The target is a BolA family transcriptional regulator from Alphaproteobacteria, possibly a single domain of it: MQKPIETLIRTRLTKGLDLRYLQIENQSHLHAGHKAMQGVTHAETHFVLRLWAKEFESLSLVKQQRLVYGLLKDLMPQPIHALSLKIKSELDFSG

The starting binder is a nanobody: QVQLQESGGGLVQPGGSLRLSCAASGRISSDYMMSWFRQAPGKEREFVATAGWSFPITFYADSVQGRFTVSRDNAKNTVYLQMNSLKPEDTAVYYCAIPSEDSDDDDYHYWGQGTQVTVSS

This is the structural model for those sequences.
């Protein structure tokens, strides 16, 4: 079992959206109290998602946010305690 | 029908902190997201942050990431914007907004009156 919650997030988003970009960052180590995280070998409770999907091109910001929430809502607040989204149409790598 | 009231604005020195509140009255669906926007004189209104009403999802504009934090107190039907490390560029009227429950819900239909934040030495 490698990263079950991250994998579930990726699967849900990939099945629900035509993703152009997806980066999933596990930030659980930044938010856990020592006591609350004891006994957990790989905590997966706090995430930052960076993503863009083709469906977003025709949606307002609020609809983009709702679309992502709708795909993941049954995973919150358990096991996902916190989710931060960064929805950005593309990275600027032009040189 | 939802009514929103912002509070907590004021004058603060650069590097200071303020905590804004947005109190909602009326019926709030658990699926609502509440967003903070701001508008400086002569500029277009810009997105600042979003918090889910009943769920732990957040969105932040790049310009405030790491300095601003949204939180909520559902018992008080209130969302907060904690603003730290404030800069003169953060000077604006801050608004909270919630999308309409109506079928179209393309944009935010419920807006507060705004609260002035001024960051100046």
């Amino acid at each position: 079992m490698q990263k079950p919650i991250e994998t579930l997030i990726r699967t849900r988003l990939t099945k629900g959206l035509d993703l152009r970009y997806l980066q999933i960052e596990n930030q659980s180590h930044l938010h856990a109290g020592h006591k609350a995280m004891q006994g957990v070998t790989h905590a997966e409770t706090h995430f930052v998602l960076r993503l863009w999907a083709k469906e977003f091109e025709s949606l307002s910001l609020v609809k983009q946010q709702r679309l992502v929430y709708g795909l993941l809502k049954d995973l919150m607040p358990q096991p996902i305690h916190a989710l931060s989204l960064k929805i950005k149409s593309e990275l600027d790598f032009s040189g | 029908q939802v009514q929103l009231q912002e509070s907590g604005g004021g004058l603060v020195q650069p590097g200071g902190s303020l905590r804004l509140s947005c109190a909602a009255s009326g019926r709030i669906s658990s699926d609502y997201m509440m967003s903070w926007f701001r508008q400086a004189p002569g500029k277009e209104r810009e997105f600042v942050a979003t918090a889910g009403w009943s769920f732990p999802i957040t969105f932040y504009a790049d310009s405030v990431q790491g300095r601003f934090t949204v939180s909520r107190d559902n018992a008080k039907n209130t969302v907060y914007l904690q603003m730290n490390s404030l800069k003169p560029e953060d000077t604006a009227v801050y608004y909270c907004a919630i999308p309409s429950e109506d079928s179209d819900d393309d944009d935010y239909h419920y807006w507060g009156q705004g609260t002035q934040v001024t960051v100046s030495s």

Every structure and outcome here comes from computation, not experiment. Numbering is sequential along each chain rather than by an antibody scheme, and substitutions are always in the binder.

The nanobody sits across a helix and a strand of the target. In CDR2, Pro56 and Thr58 form backbone hydrogen bonds with target Leu83 and Leu85, while Phe55, Ile57 and Phe59 pack against the surrounding surface. Met33 in CDR1, framework Phe47 and parts of CDR3 meet the helix, and framework Asp62 forms a salt bridge with target Lys88.

Problem. Phe55 rests on target Tyr69, and Phe59 on target Gln65, Leu85 and Ile87. How does Phe55Gly + Phe59Leu compare with the start?

Solution. It ranks worse, and no reliable pose emerges. Removing two aromatic rings probably sacrifices packing, though their individual costs cannot be separated.

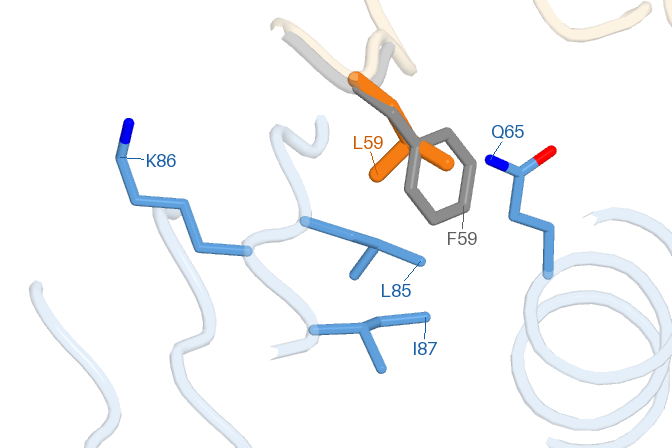
Phe59Leu overlaid on the earlier pose near target Gln65, Leu85 and Ile87, with the old side chain gray, the new one orange and target residues blue. In every panel, a dashed line is a polar contact in that particular model; the text goes by what most predictions agree on, which may be fewer bonds.

Problem. Ile57 packs against target Tyr69, Leu83 and Leu85, while Asp107 in CDR3 has no steady contact. What does Ile57Val + Asp107Trp do?

Solution. The variant is predicted to bind worse, and its placement is uncertain. Valine may underfill the hydrophobic patch, or tryptophan may disturb CDR3.

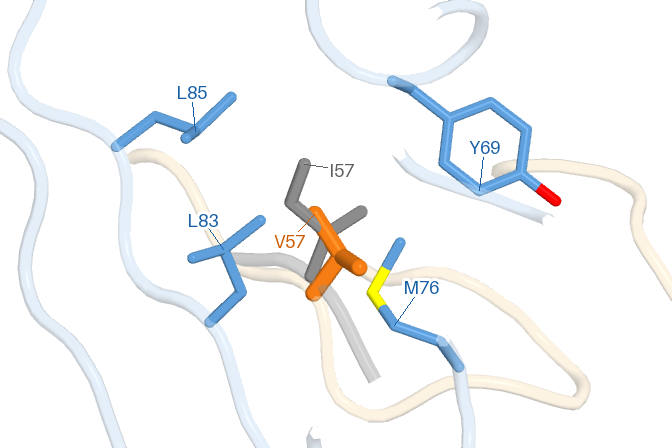
Ile57Val beside target Tyr69, Met76, Leu83 and Leu85.

Problem. In CDR3, Pro99 touches target Val62 and Arg66, and Asp106 touches target Lys63. How does Pro99Ile + Asp106Leu fare?

Solution. The pair is computed to be unfavorable, with no dependable pose. Leucine removes a negative charge beside a lysine, and isoleucine may reshape the loop; either could be responsible.

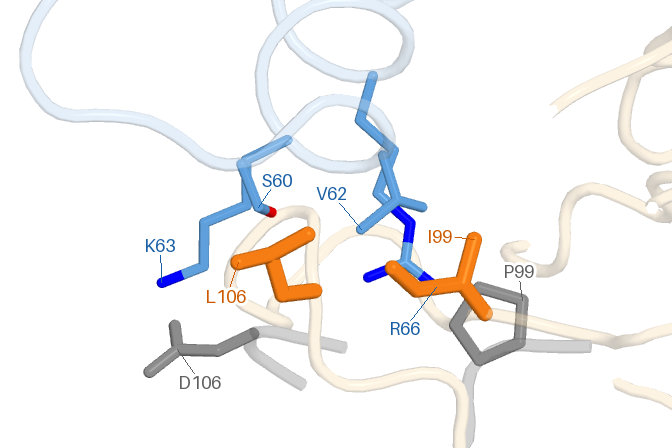
Asp106Leu and Pro99Ile overlaid on the earlier pose near target Val62, Lys63 and Arg66.

Problem. Phe59 lies on target Gln65, Leu85 and Ile87, and Asp105 grazes target Lys63 and Arg66. What follows from Phe59Ser + Asp105Gln?

Solution. The ranking is essentially unchanged, and the start remains the running best. Ser59 still touches target Leu85 and hydrogen-bonds to its backbone, perhaps offsetting the lost ring. Gln105 only brushes target Lys63, and binder Met33 loses contact with target Arg66.

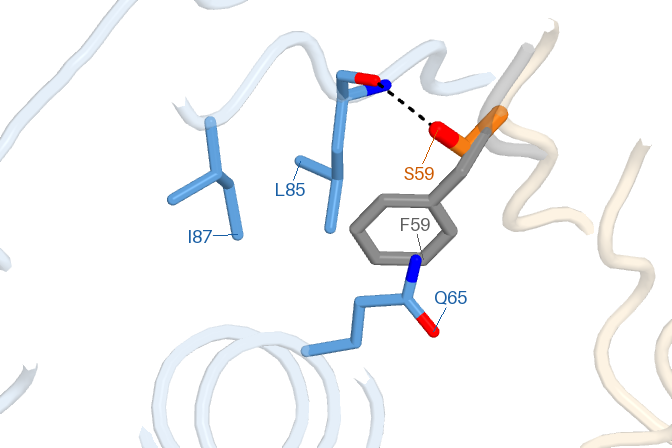
Phe59Ser beside target Gln65, Leu85 and Ile87.

Problem. Phe55 contacts target Tyr69, and Tyr108 in CDR3 contacts target Val62. How does Phe55Asp + Tyr108Phe rank?

Solution. It ranks lower and cannot be placed with confidence. Aspartate is probably a poor substitute for ring-to-ring packing, although the missing hydroxyl at 108 may also matter.

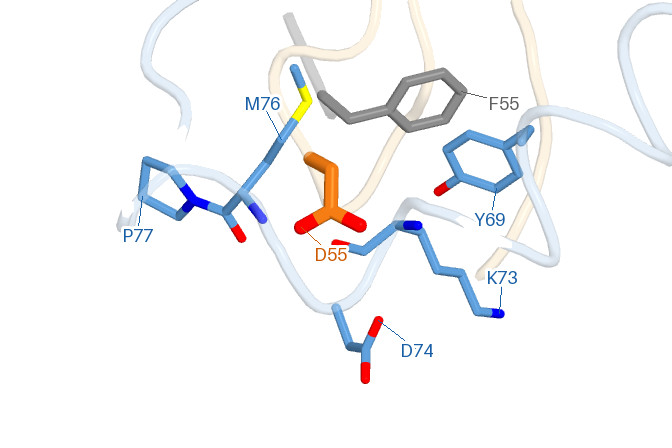
Phe55Asp near target Tyr69, Lys73 and Met76.

Problem. Phe59 covers target Leu85 and Ile87 beside Gln65, while Asp105 lightly touches target Lys63 and Arg66. What is expected of Phe59Asp + Asp105Lys?

Solution. These substitutions are expected to reduce affinity, and the pose is unresolved. Both plausibly mismatch the surface, putting an acid against hydrophobic residues and a positive charge near two others.

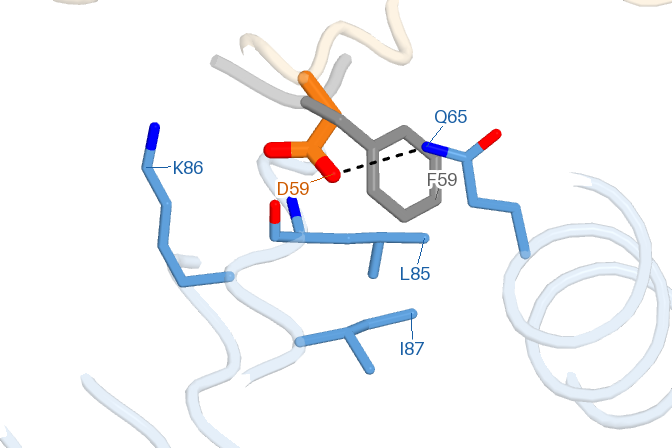
Phe59Asp beside target Gln65, Leu85 and Ile87.

Problem. Met33 packs on target Gln65 and Arg66, and Ile57 on target Tyr69, Leu83 and Leu85. What happens with Met33Phe + Ile57Phe?

Solution. The variant ranks far better and becomes the running best. Both rings keep the old contacts, with Phe33 adding target Tyr69 and Phe57 adding target Gln65. Binder Phe59 also reaches target Leu61. Larger, flat side chains appear to fill the space along the helix and strand more completely, though the credit belongs to the pair.

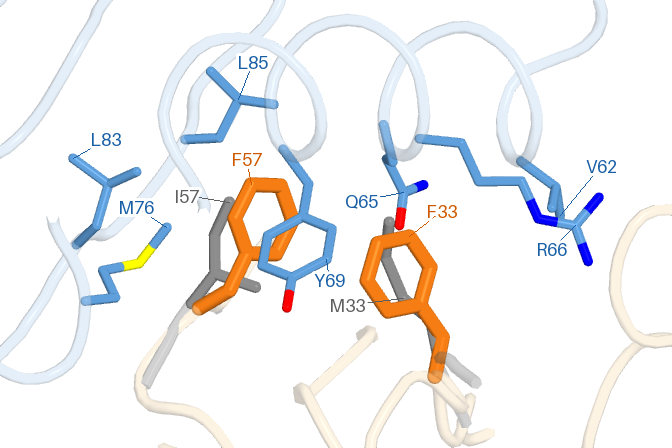
Ile57Phe and Met33Phe among target Gln65, Arg66, Tyr69, Leu83 and Leu85.

Problem. Pro99 now touches target Val62, Asp104 makes a backbone hydrogen bond with target Lys63, and Asp105 grazes that lysine. How does Pro99Gly + Asp104Ser + Asp105Ser compare?

Solution. It is predicted to bind far worse, without a trustworthy pose. Removing two acids near a lysine may weaken electrostatic attraction, but glycine's share is unknown.

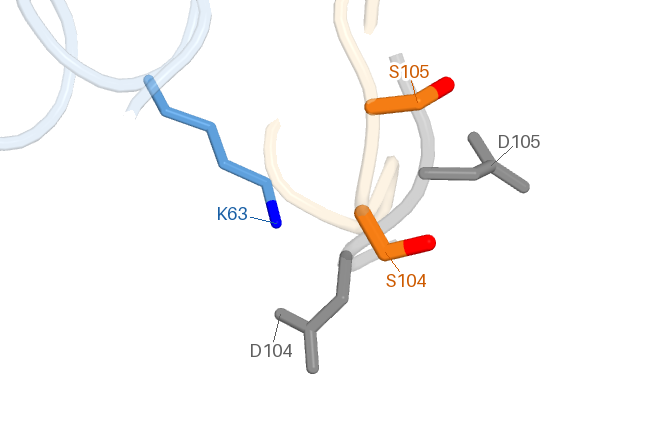
Asp104Ser and Asp105Ser near target Lys63.

Problem. Pro56 packs on target Met76, Pro77, His81 and Ala82 and pairs with the backbone of Leu83. Met34 has no steady contact, and Asp102 skims target Arg66. What does Met34Leu + Pro56Gly + Asp102Tyr do?

Solution. It ranks worse. Gly56 keeps only the backbone bond, and neither Leu34 nor Tyr102 steadily meets the target. Binder Phe57, Phe59 and Gln65 lose target Tyr69, Ile87 and Lys86, respectively, suggesting a looser fit overall.

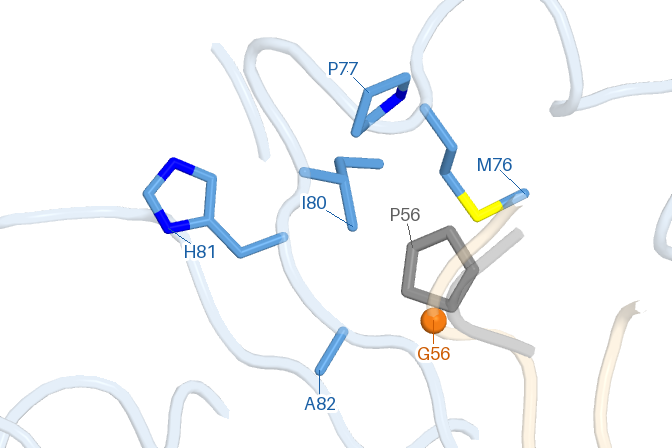
Pro56Gly beside target Met76, Pro77, His81 and Ala82.

Problem. Next to Pro56 and its contacts around target His81, Thr58 pairs with the backbone of target Leu83 and Leu85 and makes further hydrogen bonds to Leu83 and Ser84. How does Pro56Gly + Thr58Ile fare?

Solution. The combination is computed to be strongly unfavorable. Backbone pairing survives, but proline's packing and threonine's additional bonds disappear. Isoleucine resembles threonine in shape but lacks its hydroxyl, which may explain part of the drop.

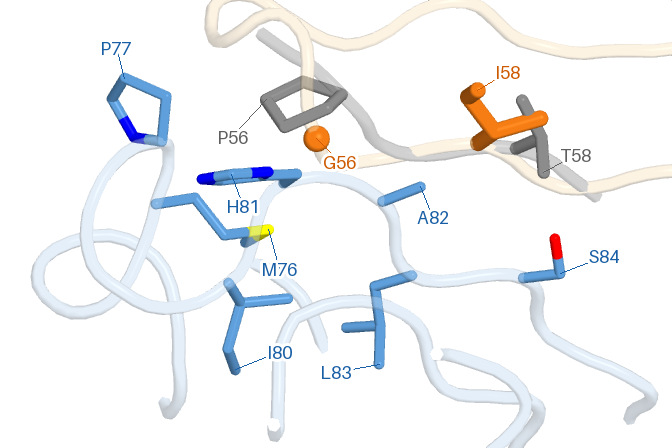
Pro56Gly and Thr58Ile near target Met76, His81, Leu83 and Ser84.

Problem. Pro56 sits against target Met76, Pro77, His81 and Ala82, Pro99 touches target Val62, and Asp102 grazes target Arg66. Where does Pro56Gly + Pro99Gly + Asp102Tyr rank?

Solution. It ranks higher and is carried forward as the running best. Gly56 retains its backbone bond, Gly99 has no steady contact, and Tyr102 only brushes target Lys63 and Lys73. Elsewhere, binder Phe37 and Phe47 gain target Val62, and Glu101 gains target Tyr69. Binder Asp31 loses a salt bridge with target Lys73, while Phe33 and Thr50 lose target Gln65.

The substituted residues' own contacts do not explain the gain. Gly56 and Tyr102 ranked worse alongside Met34Leu, so Gly99 may let the framework settle against the helix, or Leu34 may have been harmful. Gly99 also appeared in a much lower-ranked variant, so context seems to matter.

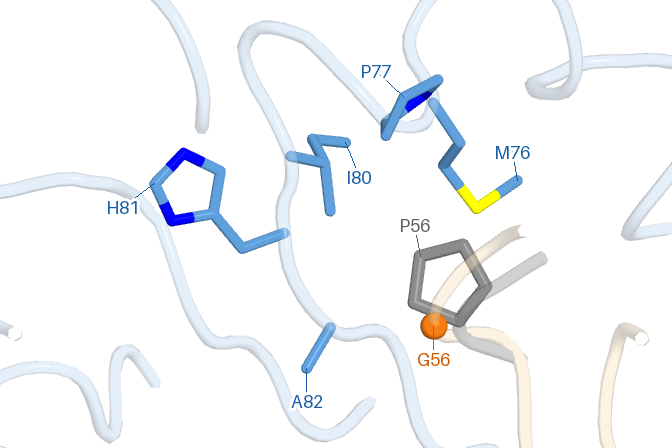
Pro56Gly near target Met76, Pro77, His81 and Ala82.

Problem. Asp31 in CDR1 now has no steady contact, while Phe57 packs on target Gln65, Tyr69, Met76, Leu83 and Leu85. What is the effect of Asp31Thr + Phe57Trp?

Solution. The pair is expected to enhance affinity and becomes the running best. Trp57 hydrogen-bonds to target Gln65, reaches Val68 and keeps the other packing. Thr31 makes no steady contact, and binder Asp105 replaces Asp104 in bonding to target Ser60. The indole, offering both more surface and a hydrogen-bond donor, is the likelier contributor, though it is not tested alone.

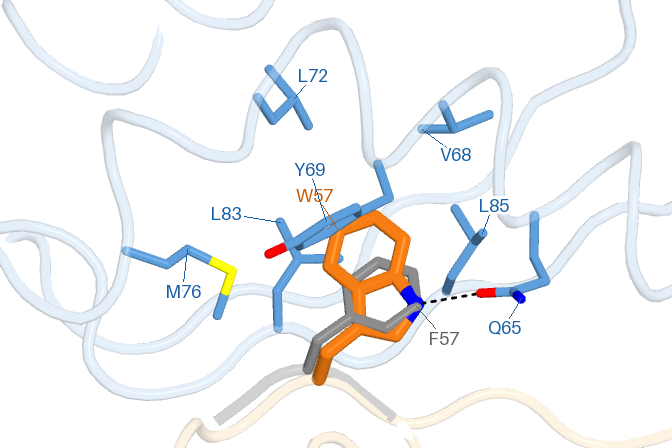
Phe57Trp among target Gln65, Val68, Tyr69, Met76, Leu83 and Leu85.

Problem. Phe33 lies against target Arg66 and Tyr69, while Thr58 pairs with the target strand and hydrogen-bonds to its Ser84. How does Phe33His + Thr58Ile compare?

Solution. It ranks far lower, and no reliable pose is found. A smaller, more polar ring probably packs less well, and position 58 again loses its hydroxyl.

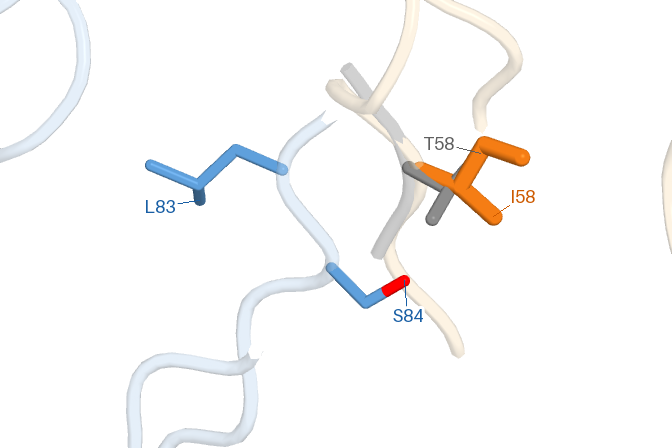
Thr58Ile overlaid on the earlier pose beside target Leu83 and Ser84.

Problem. Phe33 contacts target Arg66 and Tyr69. Glu101 makes a backbone hydrogen bond with that arginine, packs on target Tyr69 and Lys73, and forms a salt bridge with Lys73. What does Phe33Gln + Glu101Asp do?

Solution. The variant is predicted to bind much worse, with its placement in doubt. Glutamine gives up the aromatic face, and aspartate, despite keeping the charge, may be too short to reach the lysine.

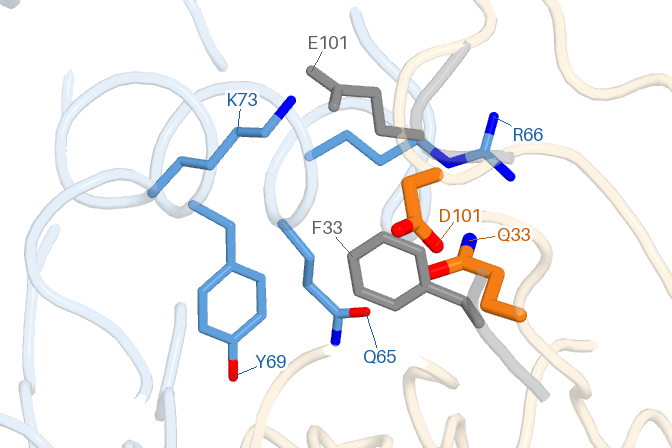
Glu101Asp and Phe33Gln near target Arg66, Tyr69 and Lys73.

Problem. Glu101 forms a salt bridge with target Lys73, and Tyr108 now hydrogen-bonds to target Arg66. How does Glu101Arg + Tyr108Arg rank?

Solution. It ranks far worse and yields no dependable pose. Two arginines facing a positively charged stretch of helix would likely be repelled.

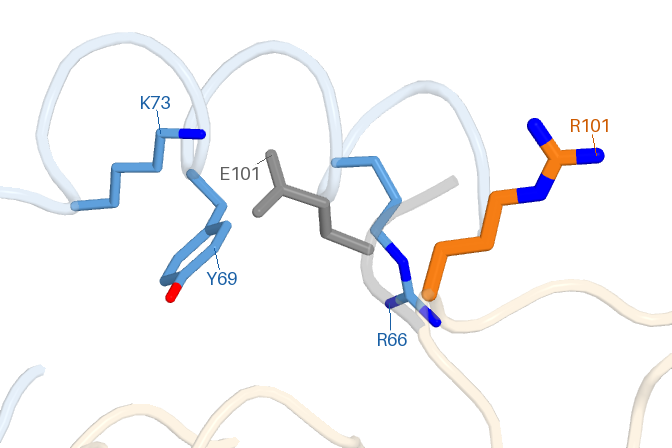
Glu101Arg overlaid on the earlier pose near target Arg66, Tyr69 and Lys73.

Problem. Phe33 and Phe55 both touch target Tyr69, and Phe33 also meets target Arg66. What follows from Phe33His + Phe55Ser?

Solution. The change is computed to be strongly unfavorable, leaving the pose uncertain. Both substitutions plausibly weaken packing around the tyrosine, consistent with the earlier variants replacing either phenylalanine.

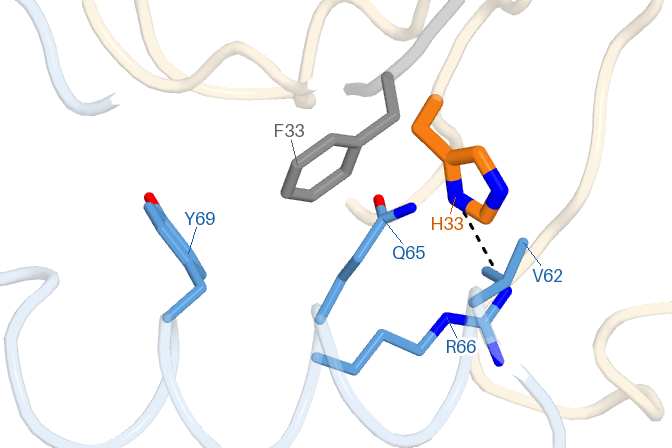
Phe33His near target Gln65, Arg66 and Tyr69.

Problem. Gly56 and Thr58 pair with the target strand, Thr58 also bonds to target Ser84, and Phe59 packs on target Leu61, Gln65, Leu85 and Ile87. How does Gly56Tyr + Thr58Phe + Phe59Leu fare?

Solution. It ranks far lower. Backbone pairing persists and Tyr56 gains target His81 and Ala82, but Phe58 merely packs on Ser84 and Leu59 misses Ile87. Binder Phe37 loses target Val62, and Glu101 loses its packing on target Lys73. The added bulk apparently cannot repay the lost hydrogen bond and packing.

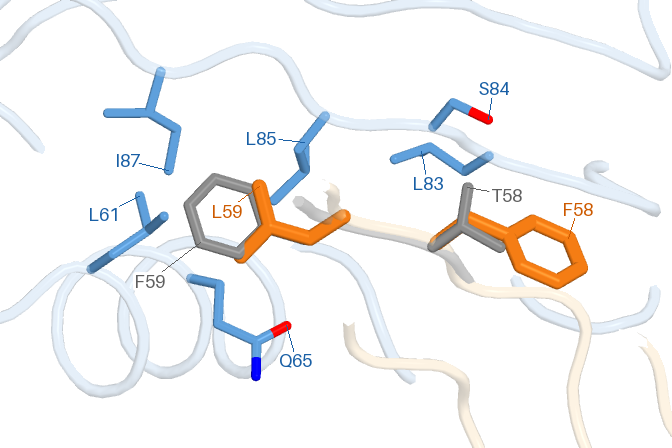
Phe59Leu and Thr58Phe near target Leu61, Ser84, Leu85 and Ile87.

The overall best carries Asp31Thr + Met33Phe + Pro56Gly + Phe57Trp + Pro99Gly + Asp102Tyr. It ranks far better than the start and has a confidently predicted interface: QVQLQESGGGLVQPGGSLRLSCAASGRISSTYFMSWFRQAPGKEREFVATAGWSFGWTFYADSVQGRFTVSRDNAKNTVYLQMNSLKPEDTAVYYCAIGSEYSDDDDYHYWGQGTQVTVSS

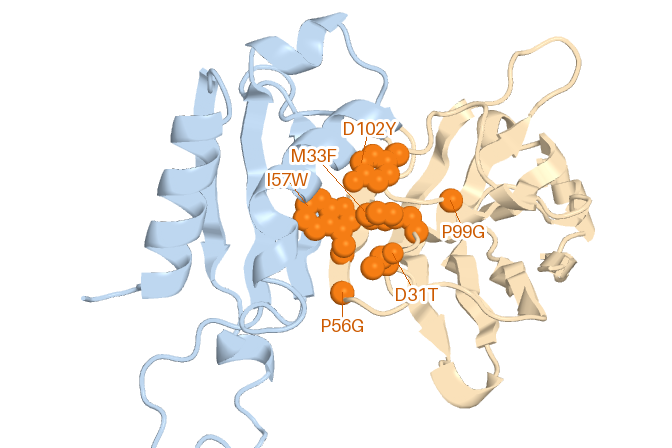
The whole final complex, with the target pale blue, the binder pale orange and side chains that differ from the start as orange spheres.

The predictions favor a binder whose CDR2 backbone pairs with target Leu83 and Leu85, with threonine at 58 bonding to target Ser84. They favor a large aromatic at 57, best of all tryptophan, between helix and strand, and phenylalanines at 33 and 55 against target Tyr69. Framework Phe37 and Phe47 cover target Val62. Phe59 suits target Leu61, Leu85 and Ile87, although serine is tolerated in one combination, and the glycines at 56 and 99 are favored only in context.

Toward the target's basic residues, the predictions favor an acidic CDR3, with Glu101 reaching Lys73 and Asp104 meeting Lys63, while binder Tyr108 bonds to target Arg66. With the caution that every substitution was tried in combination, they disfavor positive charges in that loop, smaller or polar replacements at 33 and 55, and hydrophobic replacements for Thr58.